# Tuning a minibinder against phasin

Target phasin: MATDKAPFEVPEQMRDFAEKSVDQARKAFDDFMSVTQKAISSAEESATAVQSGAADVQKKSLSFAEEHVDAAFKFAQSMVKAKDVEEMMRLQQDFLRGQMEALGEQARDLSDTAAKAAQEAGKAVKP

Starting minibinder, 63 residues: MRAVVAILESLTDAAEENDDPYGHYMREVLAVLTAPLLGVAELVGDDEDVIRRFRRLIRRLQS

The predicted pose of the binder on its target:
């Protein structure tokens, strides 16, 4: 604990390179996902009602993966700027907590989406 | 995702040249990034070369 606030002894060049690299990787990923999400949305629009329910589950899975990547990039952008171990530990705790909360929400959302898909399939036979 | 893995490879190279606490934590950050990125690449069926590079990078970062 006593040394947790000591600044990292790292060349400014390395810190600058890390910050720029993470920013550039995030921008490249965001551009890729923008194109990919549009392609997925177009395919979903042509699906039948039953196929639309299954496509919703697949789309949710990719969306959750994207959320995890986005959270990981935000974490990385903060970590590369951290000045001491205490700051890094706090950032890691916040990240872990957020990820656990996101996983819980995602499990509920997938369960709801699957139940909704099954309900829609049942409607195909109901008066 | 080819641009993403190339950038992460370059940052990993730089992190491995730093044998200080910052370099150590940077490798942890890269591991946190690379795993979900591989997941996205696999889900979308990206180029096999890109997926292989992400997998290799994860193995480097687990050492």
């Amino acid at each position: 604990m006593a040394t947790d606030k000591a600044p990292f002894e790292v060349p400014e060049q390395m810190r600058d390179f890390a910050e720029k690299s993470v920013d550039q990787a995030r921008k490249a990923f965001d551009d890729f996902m923008s194109v990919t999400q549009k392609a997925i949305s177009s395919a979903e629009e042509s699906a039948t009602a039953v196929q639309s329910g299954a496509a919703d589950v697949q789309k949710k899975s990719l969306s959750f993966a994207e959320e995890h990547v986005d959270a990981a990039f935000k974490f990385a952008q903060s970590m590369v700027k951290a000045k001491d171990v205490e700051e890094m530990m706090r950032l890691q705790q916040d990240f872990l907590r957020g990820q656990m909360e996101a996983l819980g929400e995602q499990a509920r959302d997938l369960s709801d989406t699957a139940a909704k898909a099954a309900q829609e399939a049942g409607k195909a036979v109901k008066p | 995702m080819r641009a993403v893995v190339a950038i992460l490879e370059s940052l990993t190279d730089a992190a491995e040249e730093n044998d200080d606490p910052y370099g150590h934590y940077m490798r942890e950050v890269l591991a946190v990034l690379t795993a979900p990125l591989l997941g996205v690449a696999e889900l979308v069926g990206d180029d096999e070369d890109v997926i292989r590079r992400f997998r290799r990078l994860i193995r480097r970062l687990q050492s």

The site is a largely helical, hydrophobic surface. Binder helix 1 lies along the target from Met14 to Phe29. Helix 2 runs from a cluster around target Phe8, Val10 and Val80, past Ala72 and Phe73, to Leu62 and Phe32. All structures and binding outcomes here are computed, not measured. Each variant is made from the best design so far, called the baseline, and compared with it.

## The start of helix 2 and its neighbours

The first variant combines A15L, Y22W and Y25G. Binder Ala15 only grazes target Met14. Tyr22 sits against target Phe8, Val10, Met14, Arg15 and Val80 and hydrogen-bonds to the Val80 backbone, while Tyr25 covers target Met79, Val85 and Met88.

This variant is predicted to bind the target better and becomes the baseline. Leu15 settles onto target Met14, and Trp22 keeps the tyrosine's contacts while adding target Ala18 and Met88. Gly25 gives up most of its position's packing. The larger indole plausibly fills the cluster better, with glycine making room, but the mutations cannot be credited separately.

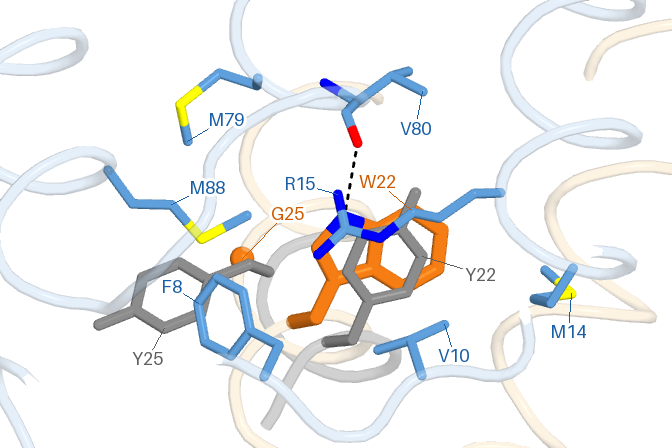
Y22W and Y25G near target Phe8, Val10, Met79, Val80 and Met88, with old side chains gray, new ones orange and target residues blue. Only one of the repeated predictions is pictured each time, with dashes for its possible hydrogen bonds; some don't hold up in repeat predictions, and the text doesn't count them.

Next come N18E, W22Y and V32P. Binder Asn18 brushes target Met14, Trp22 occupies its cluster, and Val32 rests on target Phe75 and Phe95. Under these mutations, the computed affinity moves downward, and the baseline stays. Glu18 gains packing on target Met14, but Tyr22 lacks the tryptophan's contacts with Met14, Arg15 and Ala18, and Pro32 loses target Phe75. Both the smaller ring and a proline inside the helix may contribute.

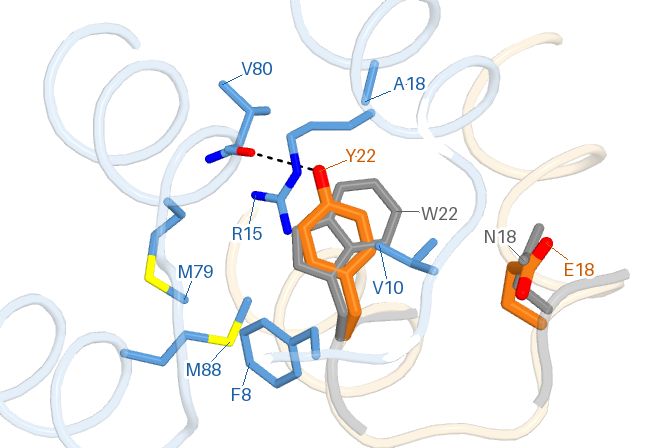
W22Y and N18E with target Phe8, Val10, Arg15, Ala18 and Val80.

## Around target Phe29, Phe32 and Leu62

M1I and V40I change binder Met1, which lies on target Phe29 and Phe32, and Val40, which meets target Phe29 and Ala65. Following this pair, the binder is expected to bind far less tightly, so neither is kept. Ile1 loses target Phe29. Ile40 adds target Phe32, Met33 and Leu62, while binder Val44 loses Phe32. The extra contacts may reflect crowding more than fit.

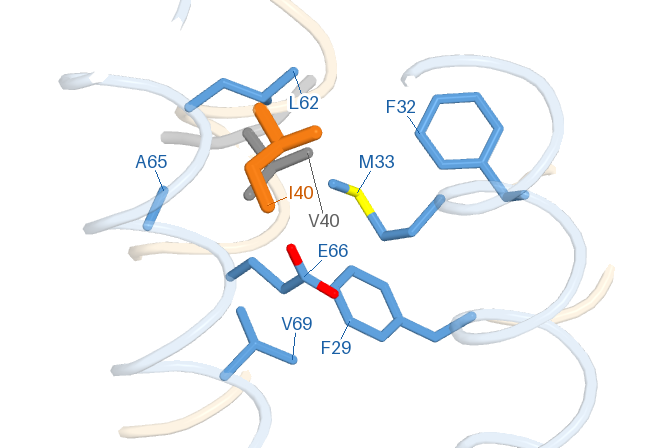
V40I among target Phe29, Phe32, Met33, Leu62 and Ala65.

N18S and L43Q alter binder Asn18, at the fringe of target Met14, and Leu43, against target Ser61 and Leu62. The variant is predicted to bind about as well, and the baseline stands. Ser18 makes no lasting contact, while Gln43 keeps target Leu62 and hydrogen-bonds to Ser61. These edge positions appear to accept polar side chains.

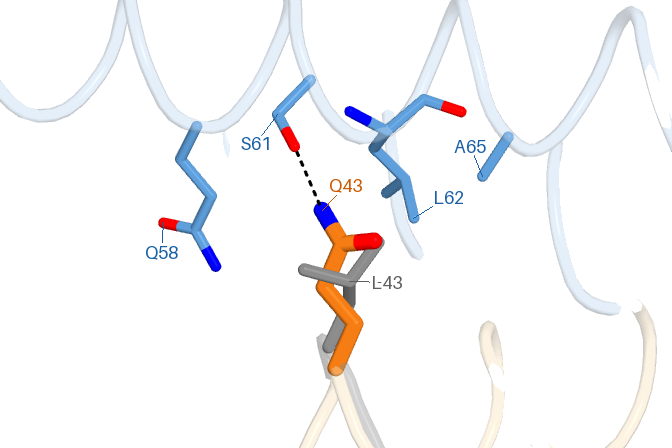
L43Q beside target Gln58, Ser61, Leu62 and Ala65.

## Helix 1 and the loops

L11Q is paired with W22F. Binder Leu11 lies against target Phe17, Ala18 and Ser21, and Trp22 both fills its cluster and bonds to the target Val80 backbone. Under these mutations, the modelled affinity moves sharply downward, and both are dropped. Gln11 keeps its neighbours and adds a hydrogen bond to target Ser21. Phe22, with no side-chain donor, loses the backbone bond as well as target Met88, and binder Ala14 and Leu15 come away from target Met14. The cost could lie in that lost bond, in burying an amide at position 11, or in both.

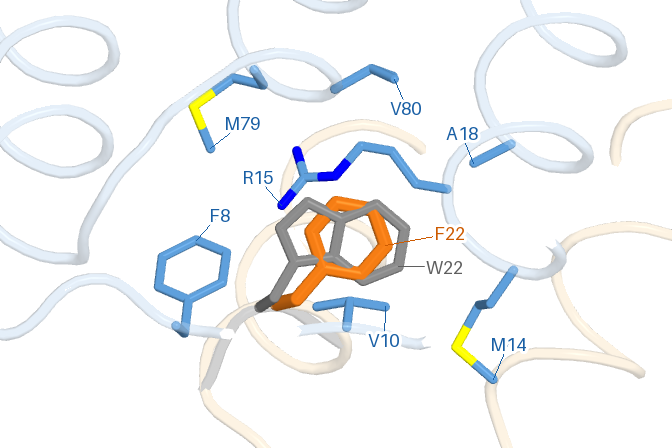
W22F among target Phe8, Val10, Met14, Arg15 and Val80.

M1T and D46M change loop residues: binder Met1, on target Phe29 and Phe32, and Asp46, which scarcely reaches Phe32. Following these mutations, the binder is predicted to hold the target much less tightly, and the baseline stays. Both new residues touch target Phe32, but Thr1 misses Phe29. This echoes M1I and suggests that methionine's reach matters, though neither replacement is tested alone.

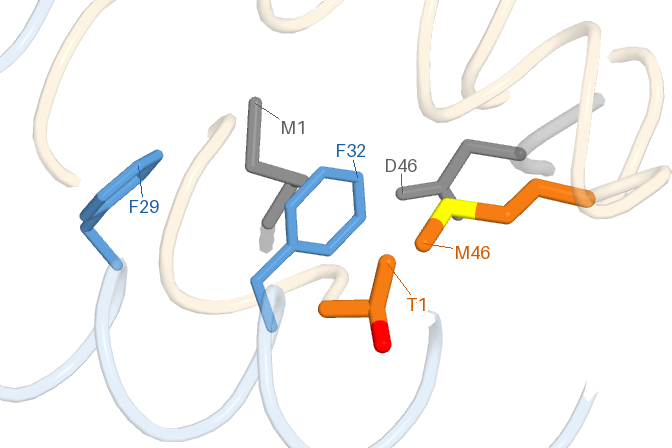
M1T and D46M with target Phe29 and Phe32.

I7Y replaces binder Ile7, which sits against target Ser21, Gln24 and Ala25. The I7Y variant is predicted to bind far worse and is set aside. No reliable bound arrangement emerges, so its contacts are unknown. A large ring probably cannot fit where the helices approach so closely.

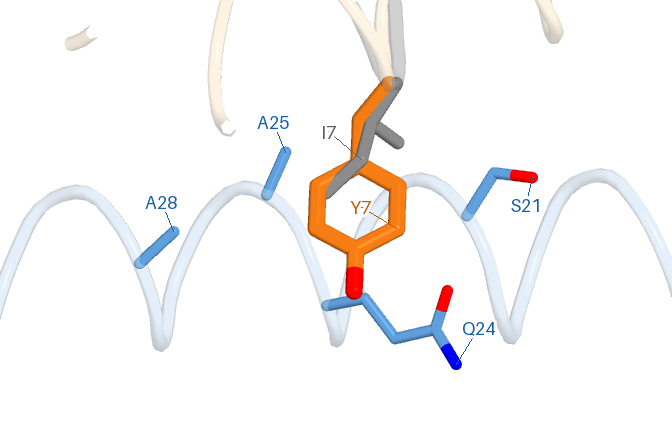
I7Y overlaid on the baseline pose, beside target Ser21, Gln24, Ala25 and Ala28.

S10I and D46G involve binder Ser10, which skims target Phe17, and Asp46, at the edge of target Phe32. Under this pair, the computed affinity hardly moves, and the baseline is retained. Ile10 now leans on target Phe17, Gly46 has no steady partner, and binder Trp22 and Met26 lose target Met88. The gains and losses may cancel, or may simply be minor.

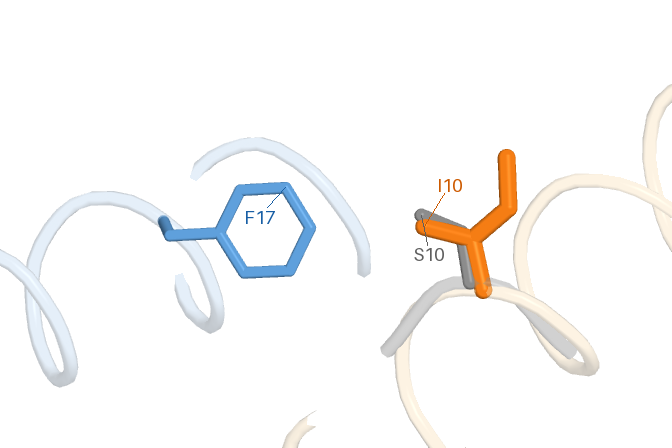
S10I next to target Phe17.

I7E, D20S and P36K come together. Binder Ile7 faces target Ser21, Gln24 and Ala25, Asp20 grazes target Val10, and Pro36 rests on target Val69. Following these mutations, the binder is expected to bind far less tightly, and none is carried forward. The complex cannot be placed with confidence, so contacts offer no explanation. A charge in the close packing at position 7 is one suspect, and a long lysine at 36 is another.

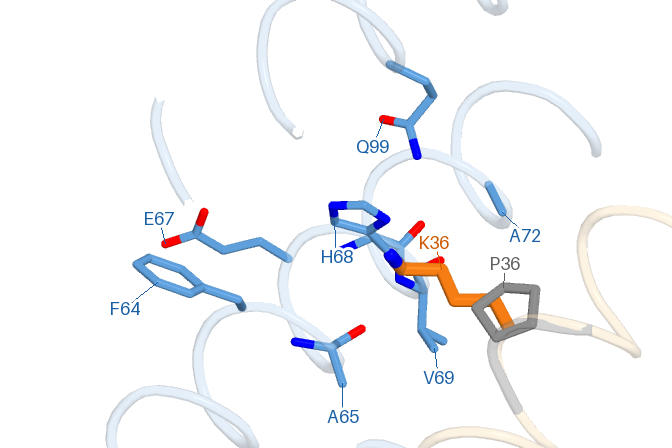
P36K overlaid on the baseline pose, near target Ala65, His68, Val69 and Gln99.

I7Q changes only that isoleucine, again opposite target Ser21, Gln24 and Ala25. The I7Q variant is modelled to bind about as well, and Ile7 stays. Gln7 keeps target Gln24 and Ala25 but loses Ser21, while binder Leu37 picks up target Phe73. The position evidently tolerates a flexible, neutral polar residue, which points to shape as the trouble with tyrosine.

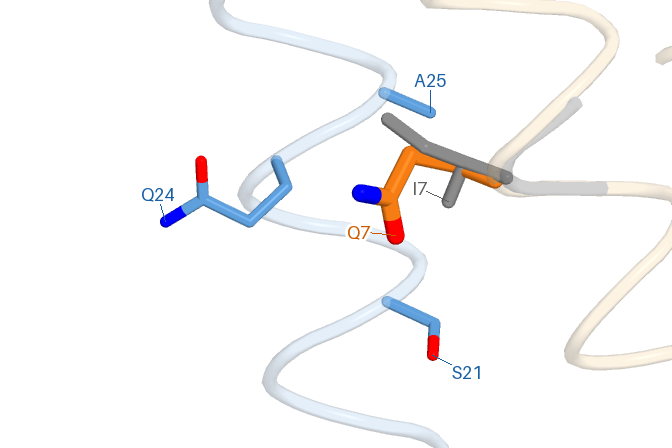
I7Q against target Ser21, Gln24 and Ala25.

## The middle of helix 2

V29A shortens binder Val29, which contacts target Phe75, Ala76 and Met79. Under V29A, the predicted affinity moves upward, and this becomes the baseline. Ala29 keeps the same partners, while binder Leu8 gains target Ala25 and Met26 loses target Met88. Alanine favors a helix more than β-branched valine does, and its smaller size may let the binder seat more comfortably.

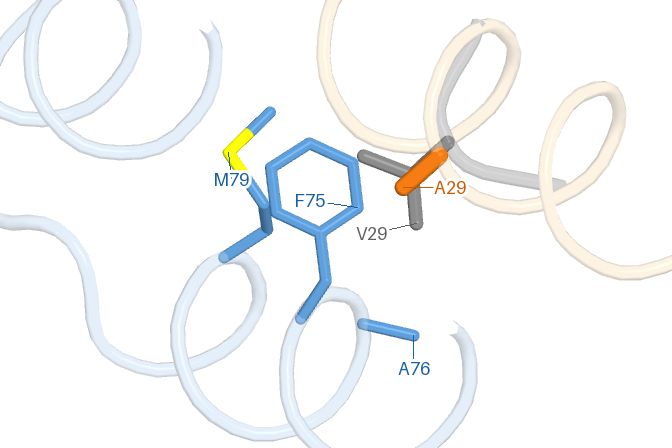
V29A facing target Phe75, Ala76 and Met79.

V32A and P36D follow along the same face. Binder Val32 touches target Phe75 and Phe95, and Pro36 touches target His68 and Val69. Following these mutations, the binder is expected to bind more tightly, and both join the baseline. Ala32 retains only target Phe95. Asp36 keeps the proline's partners and adds a hydrogen bond to target Gln99. That bond, a more regular helix without proline, or less bulk at 32 could each account for the gain.

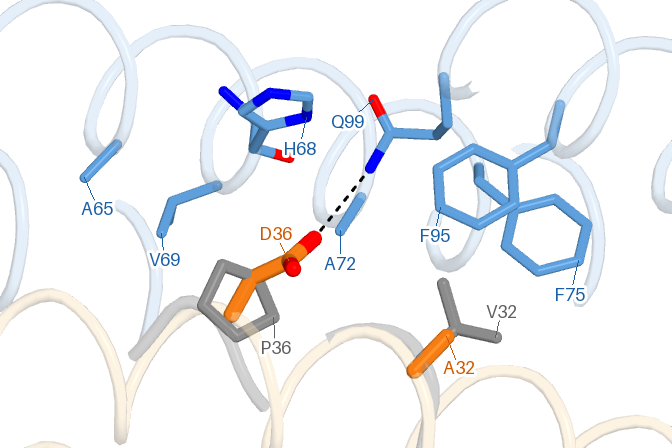
P36D and V32A with target His68, Val69, Phe75, Phe95 and Gln99.

E28Q removes the charge from binder Glu28, which just reaches target Gln92. The E28Q variant is predicted to bind about as well and is not adopted. Gln28 makes the same glancing contact, so this charge seems to matter little.

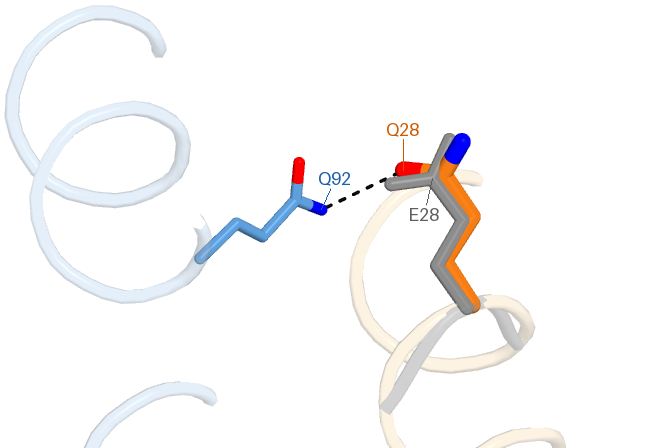
E28Q near target Gln92.

## Target Ala72, Phe73 and the flanking contacts

L33F puts a ring in place of binder Leu33, which nestles against target Ala72 and Phe73. Under L33F, the computed affinity moves steeply downward, so leucine stays. Phe33 touches the same residues, but binder Leu8 loses target Ala25 and Ala29 loses target Ala76. The rigid ring may prop the surfaces apart.

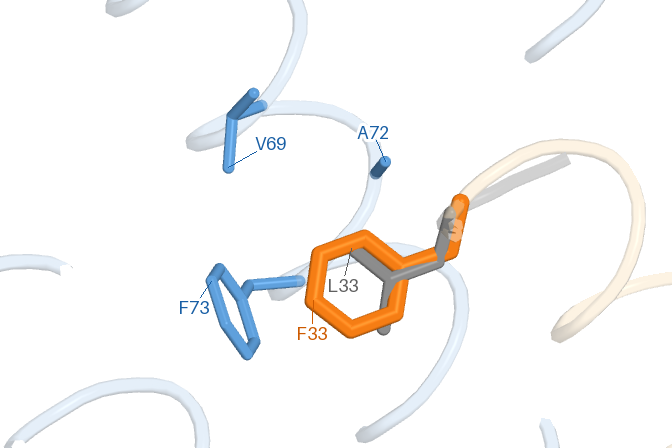
L33F against target Val69, Ala72 and Phe73.

V4I, L33W and V40M all add size. Binder Val4 meets target Ala28 and Phe29, Leu33 meets target Ala72 and Phe73, and Val40 meets target Phe29 and Ala65. Following these mutations, the binder is predicted to bind far less tightly, and the baseline holds. There is no dependable pose to inspect. Overfilling would agree with L33F, although any of the mutations could contribute.

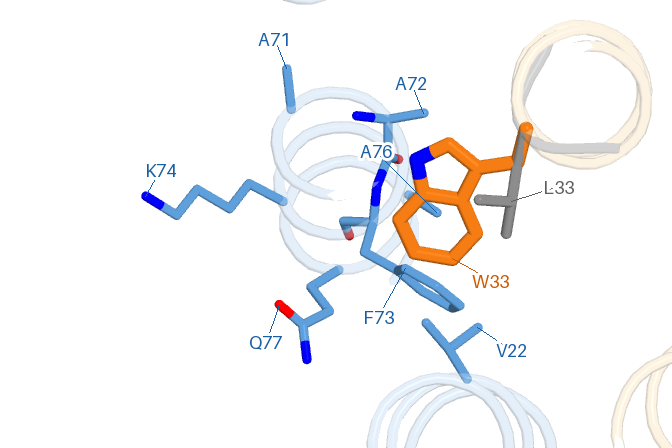
L33W overlaid on the baseline pose, near target Val22, Ala72, Phe73 and Ala76.

W22D and G25L return to the start of helix 2. Binder Trp22 contacts target Phe8, Val10, Met14, Arg15, Ala18 and Met88 and bonds to the Val80 backbone, while Gly25 lightly brushes target Met79 and Met88. The variant is predicted to bind far worse and is discarded. Its placement is uncertain, but aspartate presumably leaves the hydrophobic cluster unfilled and brings a charge into it. The effect of Leu25 cannot be separated.

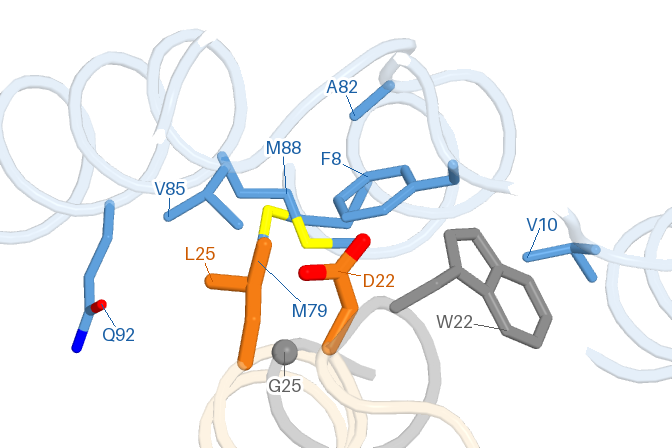
W22D and G25L overlaid on the baseline pose, with target Phe8, Val10, Met79, Val85 and Met88.

E28D and L33N change binder Glu28, at the margin of target Gln92, and Leu33, on target Ala72 and Phe73. Under this pair, the modelled affinity falls a long way, and neither is kept. No trustworthy complex results. Since position 28 makes little contact and tolerates glutamine, the likelier cause is polar Asn33 facing a nonpolar patch.

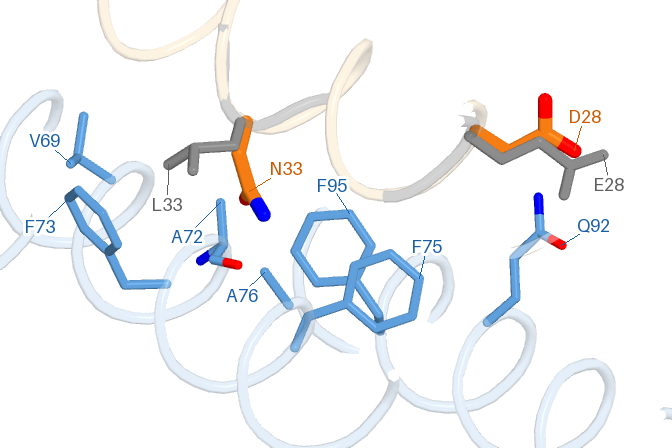
L33N and E28D overlaid on the baseline pose, with target Ala72, Phe73, Gln92 and Phe95.

L15A, L33W and D36N span both helices. Binder Leu15 lies on target Met14, and Leu33 on target Ala72 and Phe73. Asp36 touches target His68 and Val69 and bonds to Gln99. Following these mutations, the binder is expected to bind much less tightly, and the baseline is unchanged. The new contacts cannot be assigned reliably. Bulk at 33 is again suspect, though shortening Leu15 or neutralizing Asp36 may add to the loss.

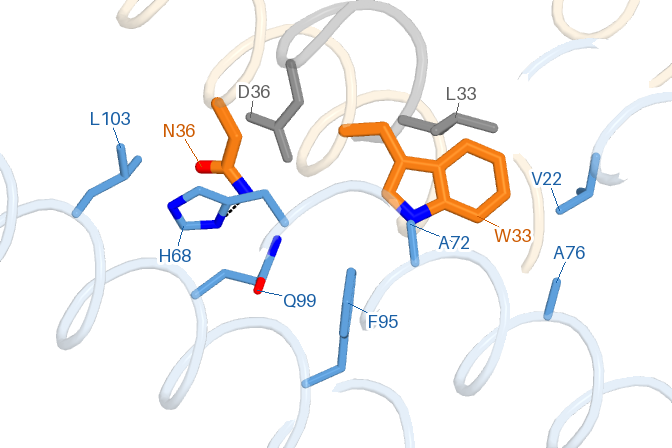
L33W and D36N with target Val22, His68, Ala72, Ala76 and Gln99.

## The whole interface

The best design carries A15L, Y22W, Y25G, V29A, V32A and P36D. It is predicted to bind far better than the start, and its interface is modelled with confidence.

Final sequence: MRAVVAILESLTDALEENDDPWGHGMREALAALTADLLGVAELVGDDEDVIRRFRRLIRRLQS

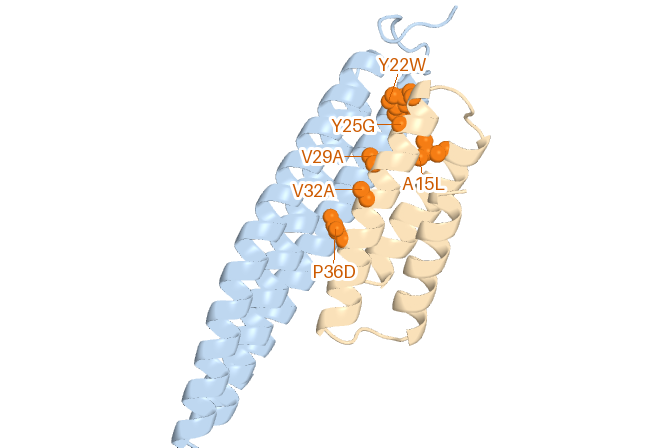
The final complex, with the target pale blue, the binder pale orange and side chains that differ from the start as orange spheres.

The predictions favor a binder that is large where phasin offers room and small where the helices meet. At binder position 22 they favor tryptophan, which spans the cluster around target Phe8, Val10 and Met14 and can donate a hydrogen bond to the Val80 backbone. Its benefit is seen together with Leu15 and Gly25. Further along helix 2, they favor alanine at 29, and alanine at 32 paired with an aspartate at 36 that reaches target Gln99.

They also favor keeping binder Leu33 against target Ala72 and Phe73, and a medium-sized, uncharged residue, isoleucine or glutamine, at 7. Binder Met1, Leu11 and Val40 look worth preserving, although that evidence comes only from combined mutations. Positions 10, 18, 28, 43 and 46 appear more permissive.

The clearest things to avoid are aromatic rings at binder positions 7 and 33. Combined mutations also argue against charge at 7 or 22, polar residues at 11 or 33, proline at 32 and extra bulk at 40. On this surface, an added contact improves predicted binding less reliably than a side chain that suits the available space.